# Side-chain replacements in a minibinder against the terminase small subunit

The binder, a helical protein of 77 residues, covers a largely helical surface of the terminase small subunit. Aromatic and aliphatic side chains form the middle of this surface, with charged and polar groups around them. All structures and binding changes described here come from computation, and none has been checked by experiment.

Target sequence: MARAKKKPSFAKQLKEIVNEIPEEQRVFGEKLAAEIEWMAGTLTELKKIVDEQGAVITTTNGNGFEVITENPAQKSYNTMIKNYTAAIKQLTGFLTESAEVPELDEFQQLTGLK

Starting binder sequence: SDKERSERYIRKFRKLLDFFAFVKEELEEGEDPEAKEQKEEIKEAFKRVMARLIKLIPALGDEEAARKLKKAMKKAL

Predicted structure:
């Protein structure tokens, strides 16, 4: 059984999207795709740290007292996943060319999808 | 031509579906509330872009392609 089948790399998927971006915006799309790939790798690393240490840790503050606090890796993860999401939204937004495309609520009414 | 534009939108739509499947898998791990919230935001964004693309195809006279892609979208989402 080929459990180690190679799914297309994230880099390849990002390149496929960038290739569909209008030429005028493609350099920006390429830079954005590179940032998305970097964030995805960093998110994976942060998730491993949180899995190993927990989302809540005990640390010593500047006064020498023990405190219970959020893991810095969890905090970084929460921030970066928002940036990652925004970047994904911006990248895929380049695939449309026209303001006359209907709004999401009209789409939901037409297709019944949420 | 209208046919060439329709084929470009179909290609963009197909690539967007493949990309969404990949991104969705990346966000499926764990029960983190922040990740769940961002997964929903990404899903909504993909719906918006896909809706824009699929609306353009029947406007170019390719209603059959639009039906086929709408079916594929419902399966993916």
């Amino acid at each position: 059984m080929a459990r180690a089948k190679k799914k297309p790399s994230f880099a390849k998927q990002l390149k496929e999207i960038v290739n569909e971006i209008p030429e005028e915006q493609r350099v920006f799309g390429e830079k954005l795709a590179a940032e998305i790939e970097w964030m995805a790798g960093t998110l994976t690393e942060l998730k491993k740290i949180v899995d190993e240490q927990g989302a809540v840790i005990t640390t010593t503050n500047g006064n020498g007292f023990e405190v219970i606090t959020e893991n810095p890796a969890q905090k970084s993860y929460n921030t970066m996943i928002k940036n990652y999401t925004a970047a994904i939204k911006q990248l895929t937004g380049f695939l449309t060319e026209s303001a006359e495309v209907p709004e999401l609520d009209e789409f939901q009414q037409l297709t019944g999808l949420k | 031509s209208d046919k060439e534009r329709s084929e470009r939108y179909i290609r963009k739509f197909r690539k967007l579906l493949d990309f969404f499947a990949f991104v969705k898998e990346e966000l499926e791990e764990g029960e983190d509330p922040e990740a769940k919230e961002q997964k929903e935001e990404i899903k909504e964004a993909f719906k918006r872009v896909m809706a824009r693309l699929i609306k353009l195809i029947p406007a170019l006279g390719d209603e059959e392609a639009a039906r086929k892609l709408k079916k594929a979208m419902k399966k993916a989402l």

At the start, binder Phe19 in the first helix lies among target Phe10, Leu14, Ile17 and Ile88, while binder Lys15 pairs with target Glu16 and Glu20. The second helix follows the target from Asn78 to Thr96 and beyond. Every replacement is in the binder, and each variant is compared with the working design, the best one up to that point.

## K12E + D18E + L27M + R52A

Grafting K12E + D18E + L27M + R52A onto the starting design greatly loosens its predicted grip. The variant cannot be placed reliably, so its contacts are unknown. Glu12 puts an acid where lysine met target Glu20, and Ala52 removes a side chain that reached target Thr96 and Val101. Either could contribute.

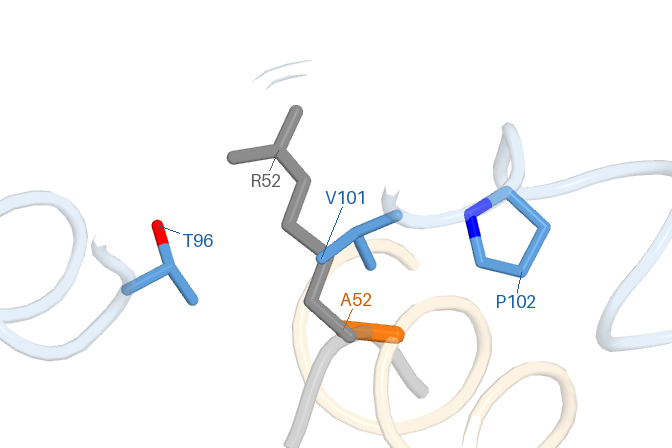
R52A near target Thr96, Val101 and Pro102, with the variant laid onto the earlier pose, the old side chain gray, the new one orange and target residues blue. Throughout, dashed lines are the polar contacts of just the one model drawn; the text goes by what most predictions agree on, which may be fewer bonds.

## V23L

The model says V23L weakens the interface severely. Valine only grazes target Phe10, Tyr84 and Ile88. Leucine rests against Ile88, but the binder shifts and its Arg11 loses a salt bridge to target Glu20. The longer side chain may not fit without displacing the helix.

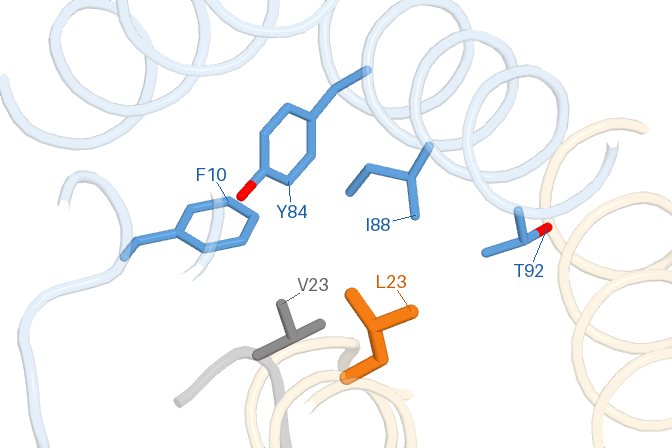
V23L with target Phe10, Tyr84, Ile88 and Thr92.

## E29R + I42T + R52K + K74L

With E29R + I42T + R52K + K74L in place, the binder is expected to bind much worse, in a different pose. Arg29 reaches target Ala40, Leu43 and Tyr84 and hydrogen-bonds to Thr44. However, Thr42 gives up isoleucine's contacts with target Thr85 and Ile88 for Lys89 and Thr92, Lys52 loses target Thr96, and Leu74 loses target Leu113. One well-connected arginine does not guarantee a better interface.

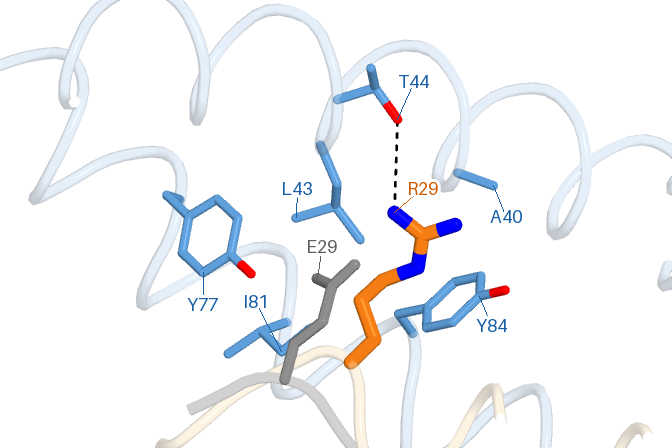
E29R with target Ala40, Leu43, Thr44, Tyr77, Ile81 and Tyr84, the old binder laid onto the new pose.

## V49K

V49K is predicted to benefit binding. Valine in the second helix touches target Thr92, whereas lysine extends along Thr92, Gly93 and Thr96. Its long aliphatic stem probably covers this helix end while leaving the charged tip near water. This variant becomes the working design.

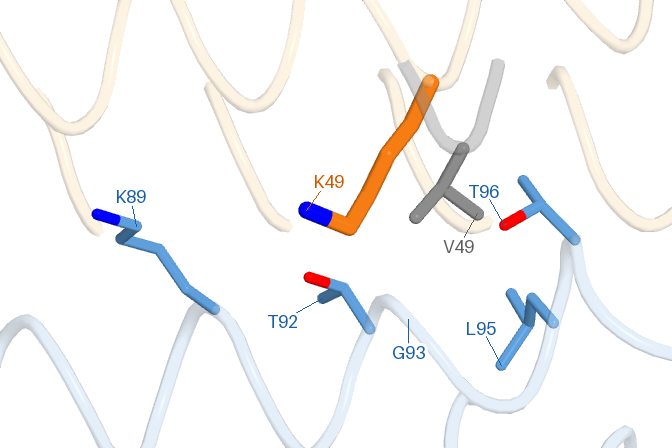
V49K with target Lys89, Thr92, Gly93, Leu95 and Thr96.

## K15F + F22Q + G30A + Q38D

Adding K15F + F22Q + G30A + Q38D sharply loosens the modelled grip and shifts the pose. Phe15 touches target Ile17 but cannot keep lysine's salt bridges to Glu16 and Glu20. Gln22 loses target Ser9, and Ala30 meets target Ile81. Asp38 pairs with target Lys89 but surrenders glutamine's hydrogen bond to Thr85. The lost polar bonds are plausible causes, though not separable here.

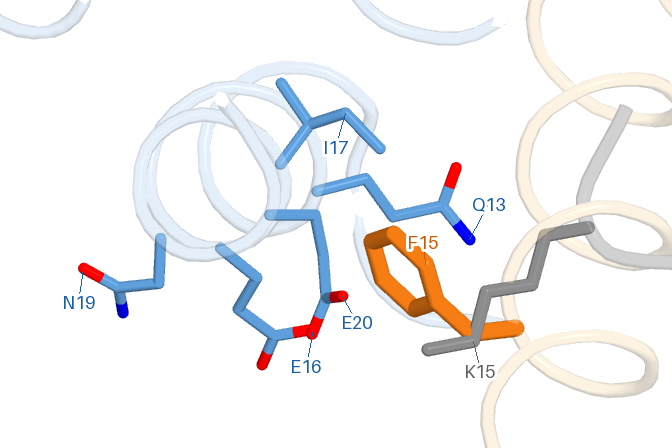
K15F with target Gln13, Glu16, Ile17 and Glu20.

## L16I

According to the model, L16I greatly weakens the interface. Leucine in the first helix sits against target Thr92 and Leu95, and with isoleucine no dependable pose emerges. The two are equal in size, so shape is a likely cause: isoleucine branches next to the backbone and suits a helix less well.

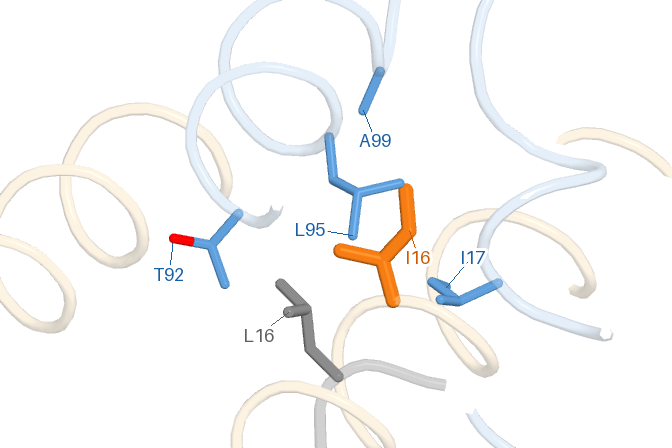
L16I with target Ile17, Thr92, Leu95 and Ala99.

## K15F + L16I + F22L + R52K

With K15F + L16I + F22L + R52K, predicted binding is much worse, again without a trustworthy pose. The variant removes Lys15's charge beside target Glu16 and Glu20 and Phe22's ring beside target Phe10. Since L16I alone has a similar effect, little can be inferred about the other three replacements.

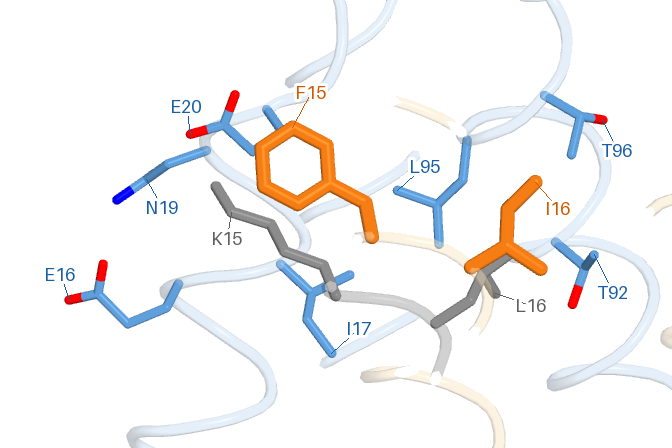
K15F + L16I with target Glu16, Ile17, Glu20, Thr92 and Leu95.

## K12D + F19I + V23A + I42L

K12D + F19I + V23A + I42L is predicted to be highly detrimental. Asp12 brings a negative charge close to target Glu20 and drops lysine's hydrogen bond to the backbone of target Leu95. Ile19 keeps target Phe10 and Ile17 but loses Gln13, Leu14 and Thr92, while Ala23 hardly reaches target Ile88. Leu42 adds target Lys89 as the pose shifts. Repulsion and a less filled hydrophobic center may both matter.

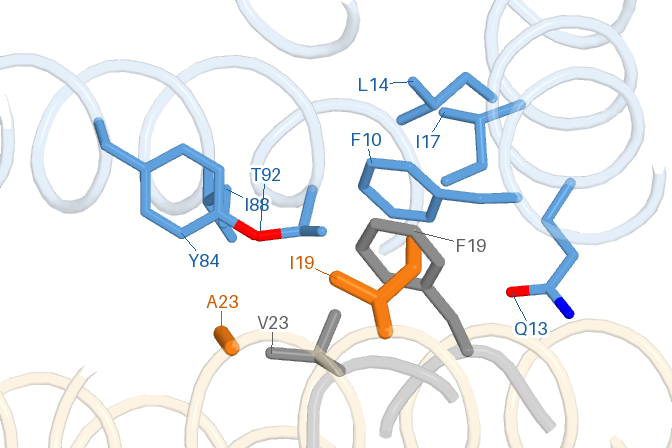
F19I + V23A with target Phe10, Gln13, Leu14, Ile17, Tyr84 and Ile88.

## K12R + E26R + E29H + E31N

Grafting on K12R + E26R + E29H + E31N improves the predicted grip, with a shift in pose. Arg12 forms a salt bridge to target Glu20 and hydrogen-bonds to the backbones of Glu20 and Thr96, spanning two parts of the target with its guanidinium-tipped side chain.

The three glutamates contribute little contact, but their successors all engage. Arg26 lies against target Phe10, Ala40, Leu43 and Tyr84. In the binder's loop, His29 meets target Lys47 and Tyr77, and Asn31 hydrogen-bonds to target Asn78. No single replacement can be credited, and all four enter the working design.

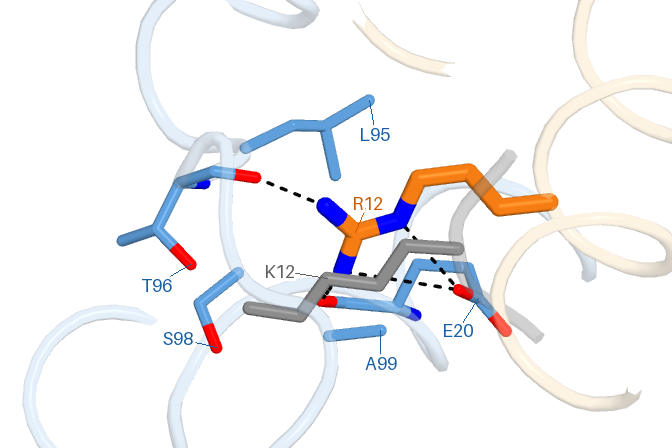
K12R with target Glu20, Leu95, Thr96 and Ala99.

## L16M + F22L + D32Y + F46I

The model has L16M + F22L + D32Y + F46I weakening the interface. Met16 engages target Thr92 and Leu95, and Tyr32 reaches target Lys47, Tyr77 and Asp51. Yet Leu22 loses target Pro8 and Ser9, Ile46 no longer reaches target Ile88, and the shifted pose breaks the salt bridge from binder Arg12 to target Glu20. These losses appear to outweigh the gains.

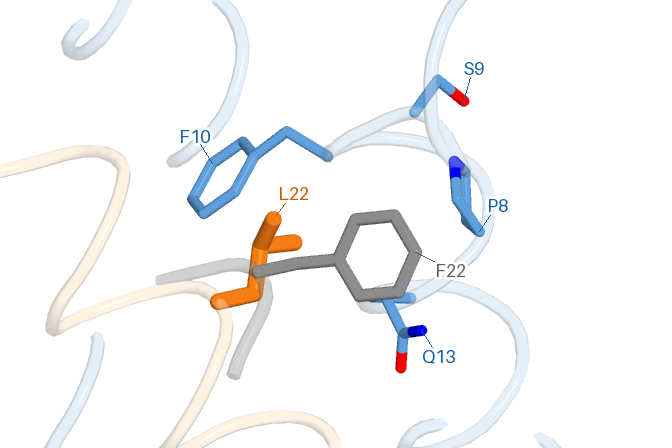
F22L with target Pro8, Ser9, Phe10 and Gln13, the old binder laid onto the new pose.

## D18F

With D18F in place, the binder is expected to bind about as well as before. Aspartate just brushes target Gln13, while phenylalanine lies against Gln13 and Phe10. Binder Phe22 and Val23 each lose a contact, which may offset the gain. The working design keeps Asp18.

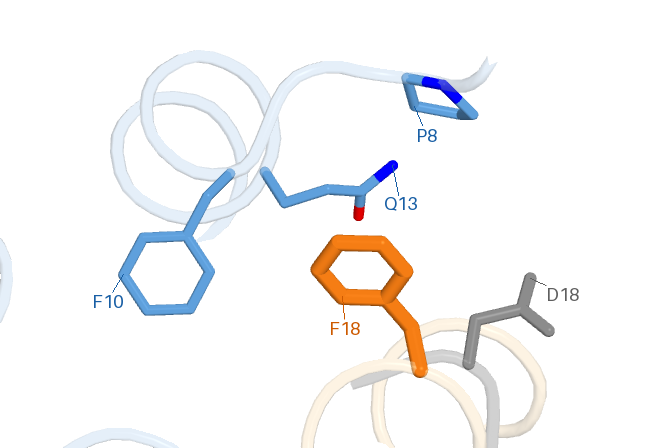
D18F with target Pro8, Phe10 and Gln13.

## R26F + H29E + D32S + A35S

R26F + H29E + D32S + A35S is predicted to be roughly neutral. Phe26 retains arginine's contacts with target Ala40, Leu43 and Tyr84, suggesting that this patch accepts bulk without needing charge. Glu29 and Ser32 make only faint contact, and Ser35 trades target Ile81 for a hydrogen bond to Tyr77. His29 seems dispensable in this combination. The working design is unchanged.

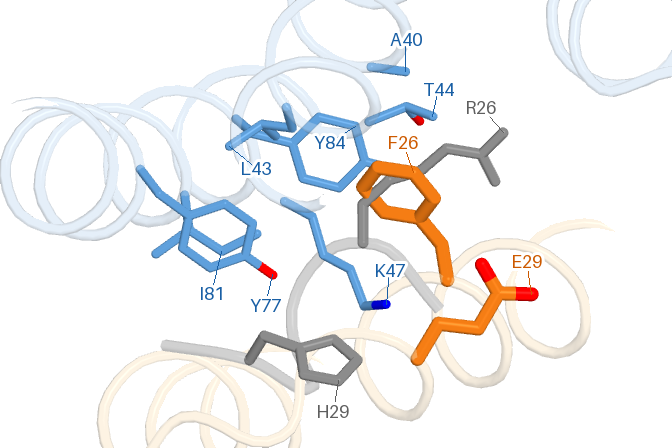
R26F + H29E with target Ala40, Leu43, Lys47, Tyr77 and Tyr84.

## K15I + D18E + E28D + E34L

Introducing K15I + D18E + E28D + E34L loosens the computed grip and moves the binder. Ile15 forfeits the salt bridges to target Glu16 and Glu20, and Glu18 places like charge near target Glu16. Leu34 gains target Asn78 and Ile81 but loses the salt bridge to Lys82, while Asp28 makes no lasting contact. Poorer charge matching is a reasonable explanation.

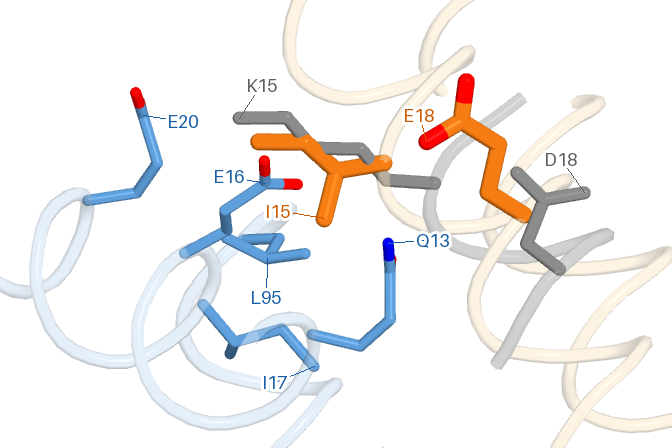
K15I + D18E with target Gln13, Glu16, Ile17 and Glu20.

## D2N

The model says D2N leaves the interface essentially intact. Neither side chain, near the binder's amino terminus, holds a contact with the target, so the charge there probably matters little. Asp2 stays.

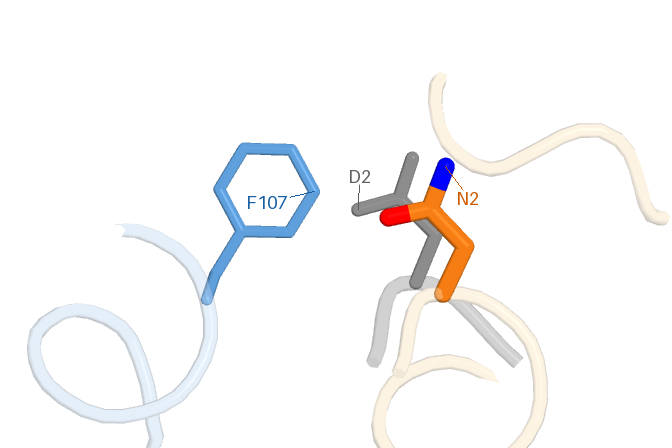
D2N with target Phe107.

## R12Q + F22L + E25D + E28L

With R12Q + F22L + E25D + E28L, the binder is expected to bind far worse. Gln12 still touches target Glu20 but loses arginine's salt bridge and its hydrogen bonds to the target backbone. Leu22 again loses target Pro8 and Ser9. In the shifted pose, Asp25 pairs with target Lys7 and Leu28 finds no partner. The losses at 12 and 22 are the likeliest causes.

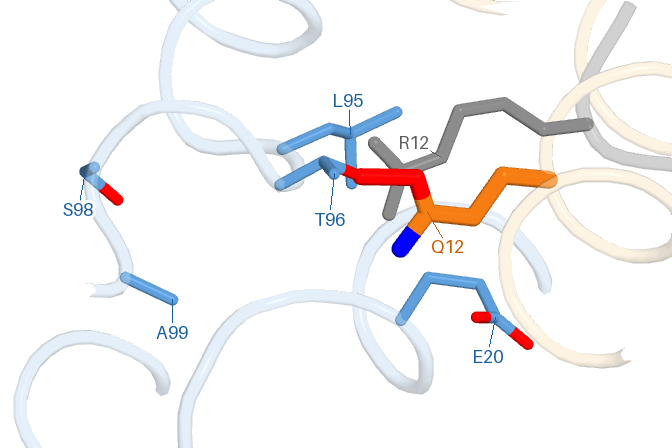
R12Q with target Glu20, Leu95, Thr96 and Ala99.

## G30A

G30A is predicted to be detrimental. The added methyl group touches target Tyr77 and Ile81, which glycine only skims, while binder Tyr9 and Arg12 lose target Ala99. The contacts do not clearly explain the result, and the loop may need glycine's backbone freedom.

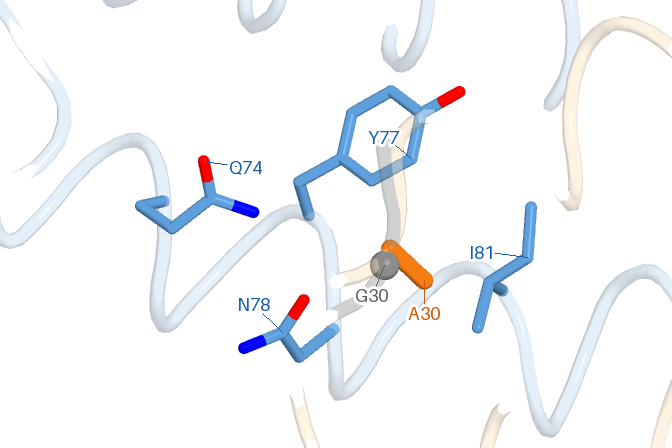
G30A with target Gln74, Tyr77, Asn78 and Ile81.

## The resulting design

The best design carries K12R + E26R + E29H + E31N + V49K. Its interface is modelled with confidence, and it is predicted to bind far better than the start.

Final binder sequence: SDKERSERYIRRFRKLLDFFAFVKERLEHGNDPEAKEQKEEIKEAFKRKMARLIKLIPALGDEEAARKLKKAMKKAL

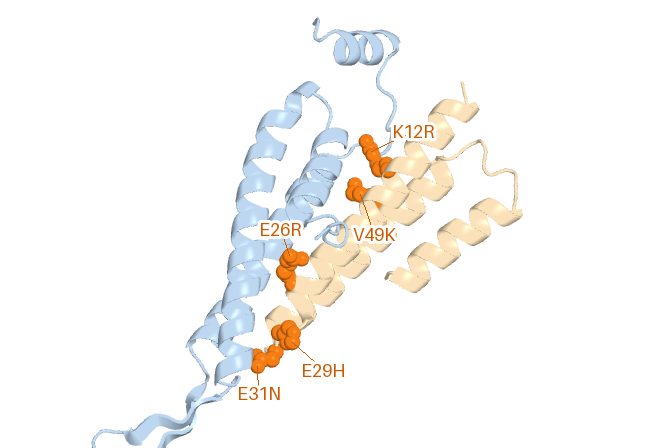
The final complex, with the target pale blue, the binder pale orange and the side chains that differ from the start as orange spheres.

## What the predictions favor on this target

The predictions favor a closely fitted hydrophobic center. Binder Phe19 and Phe22 surround target Phe10, Val23 meets target Tyr84 and Ile88, and Ile42 and Phe46 also cover Ile88. Every variant that replaces one of these fares worse, although only V23L is tested alone. Leucine is strongly preferred to isoleucine at binder position 16, and glycine to alanine at 30.

Around that center, target Glu16 and Glu20 appear to want positive partners, supplied by binder Arg12 and Lys15. The patch at target Ala40, Leu43 and Tyr84 accepts a large side chain from binder position 26, either arginine or phenylalanine. Binder Asn31 and Gln38 provide amide hydrogen bonds to target Asn78 and Thr85, and Glu34 and Glu41 complement target Lys82 and Lys89. Lysine at binder position 49, against target Thr92, is the one predicted gain isolated to a single replacement.

The results argue against acids at binder position 12, hydrophobic residues at 15 and smaller side chains in place of the central phenylalanines. They also argue against adding bulk merely to gain contact, since Leu23, Phe18 and Ala30 each touch the target more closely without improving predicted binding.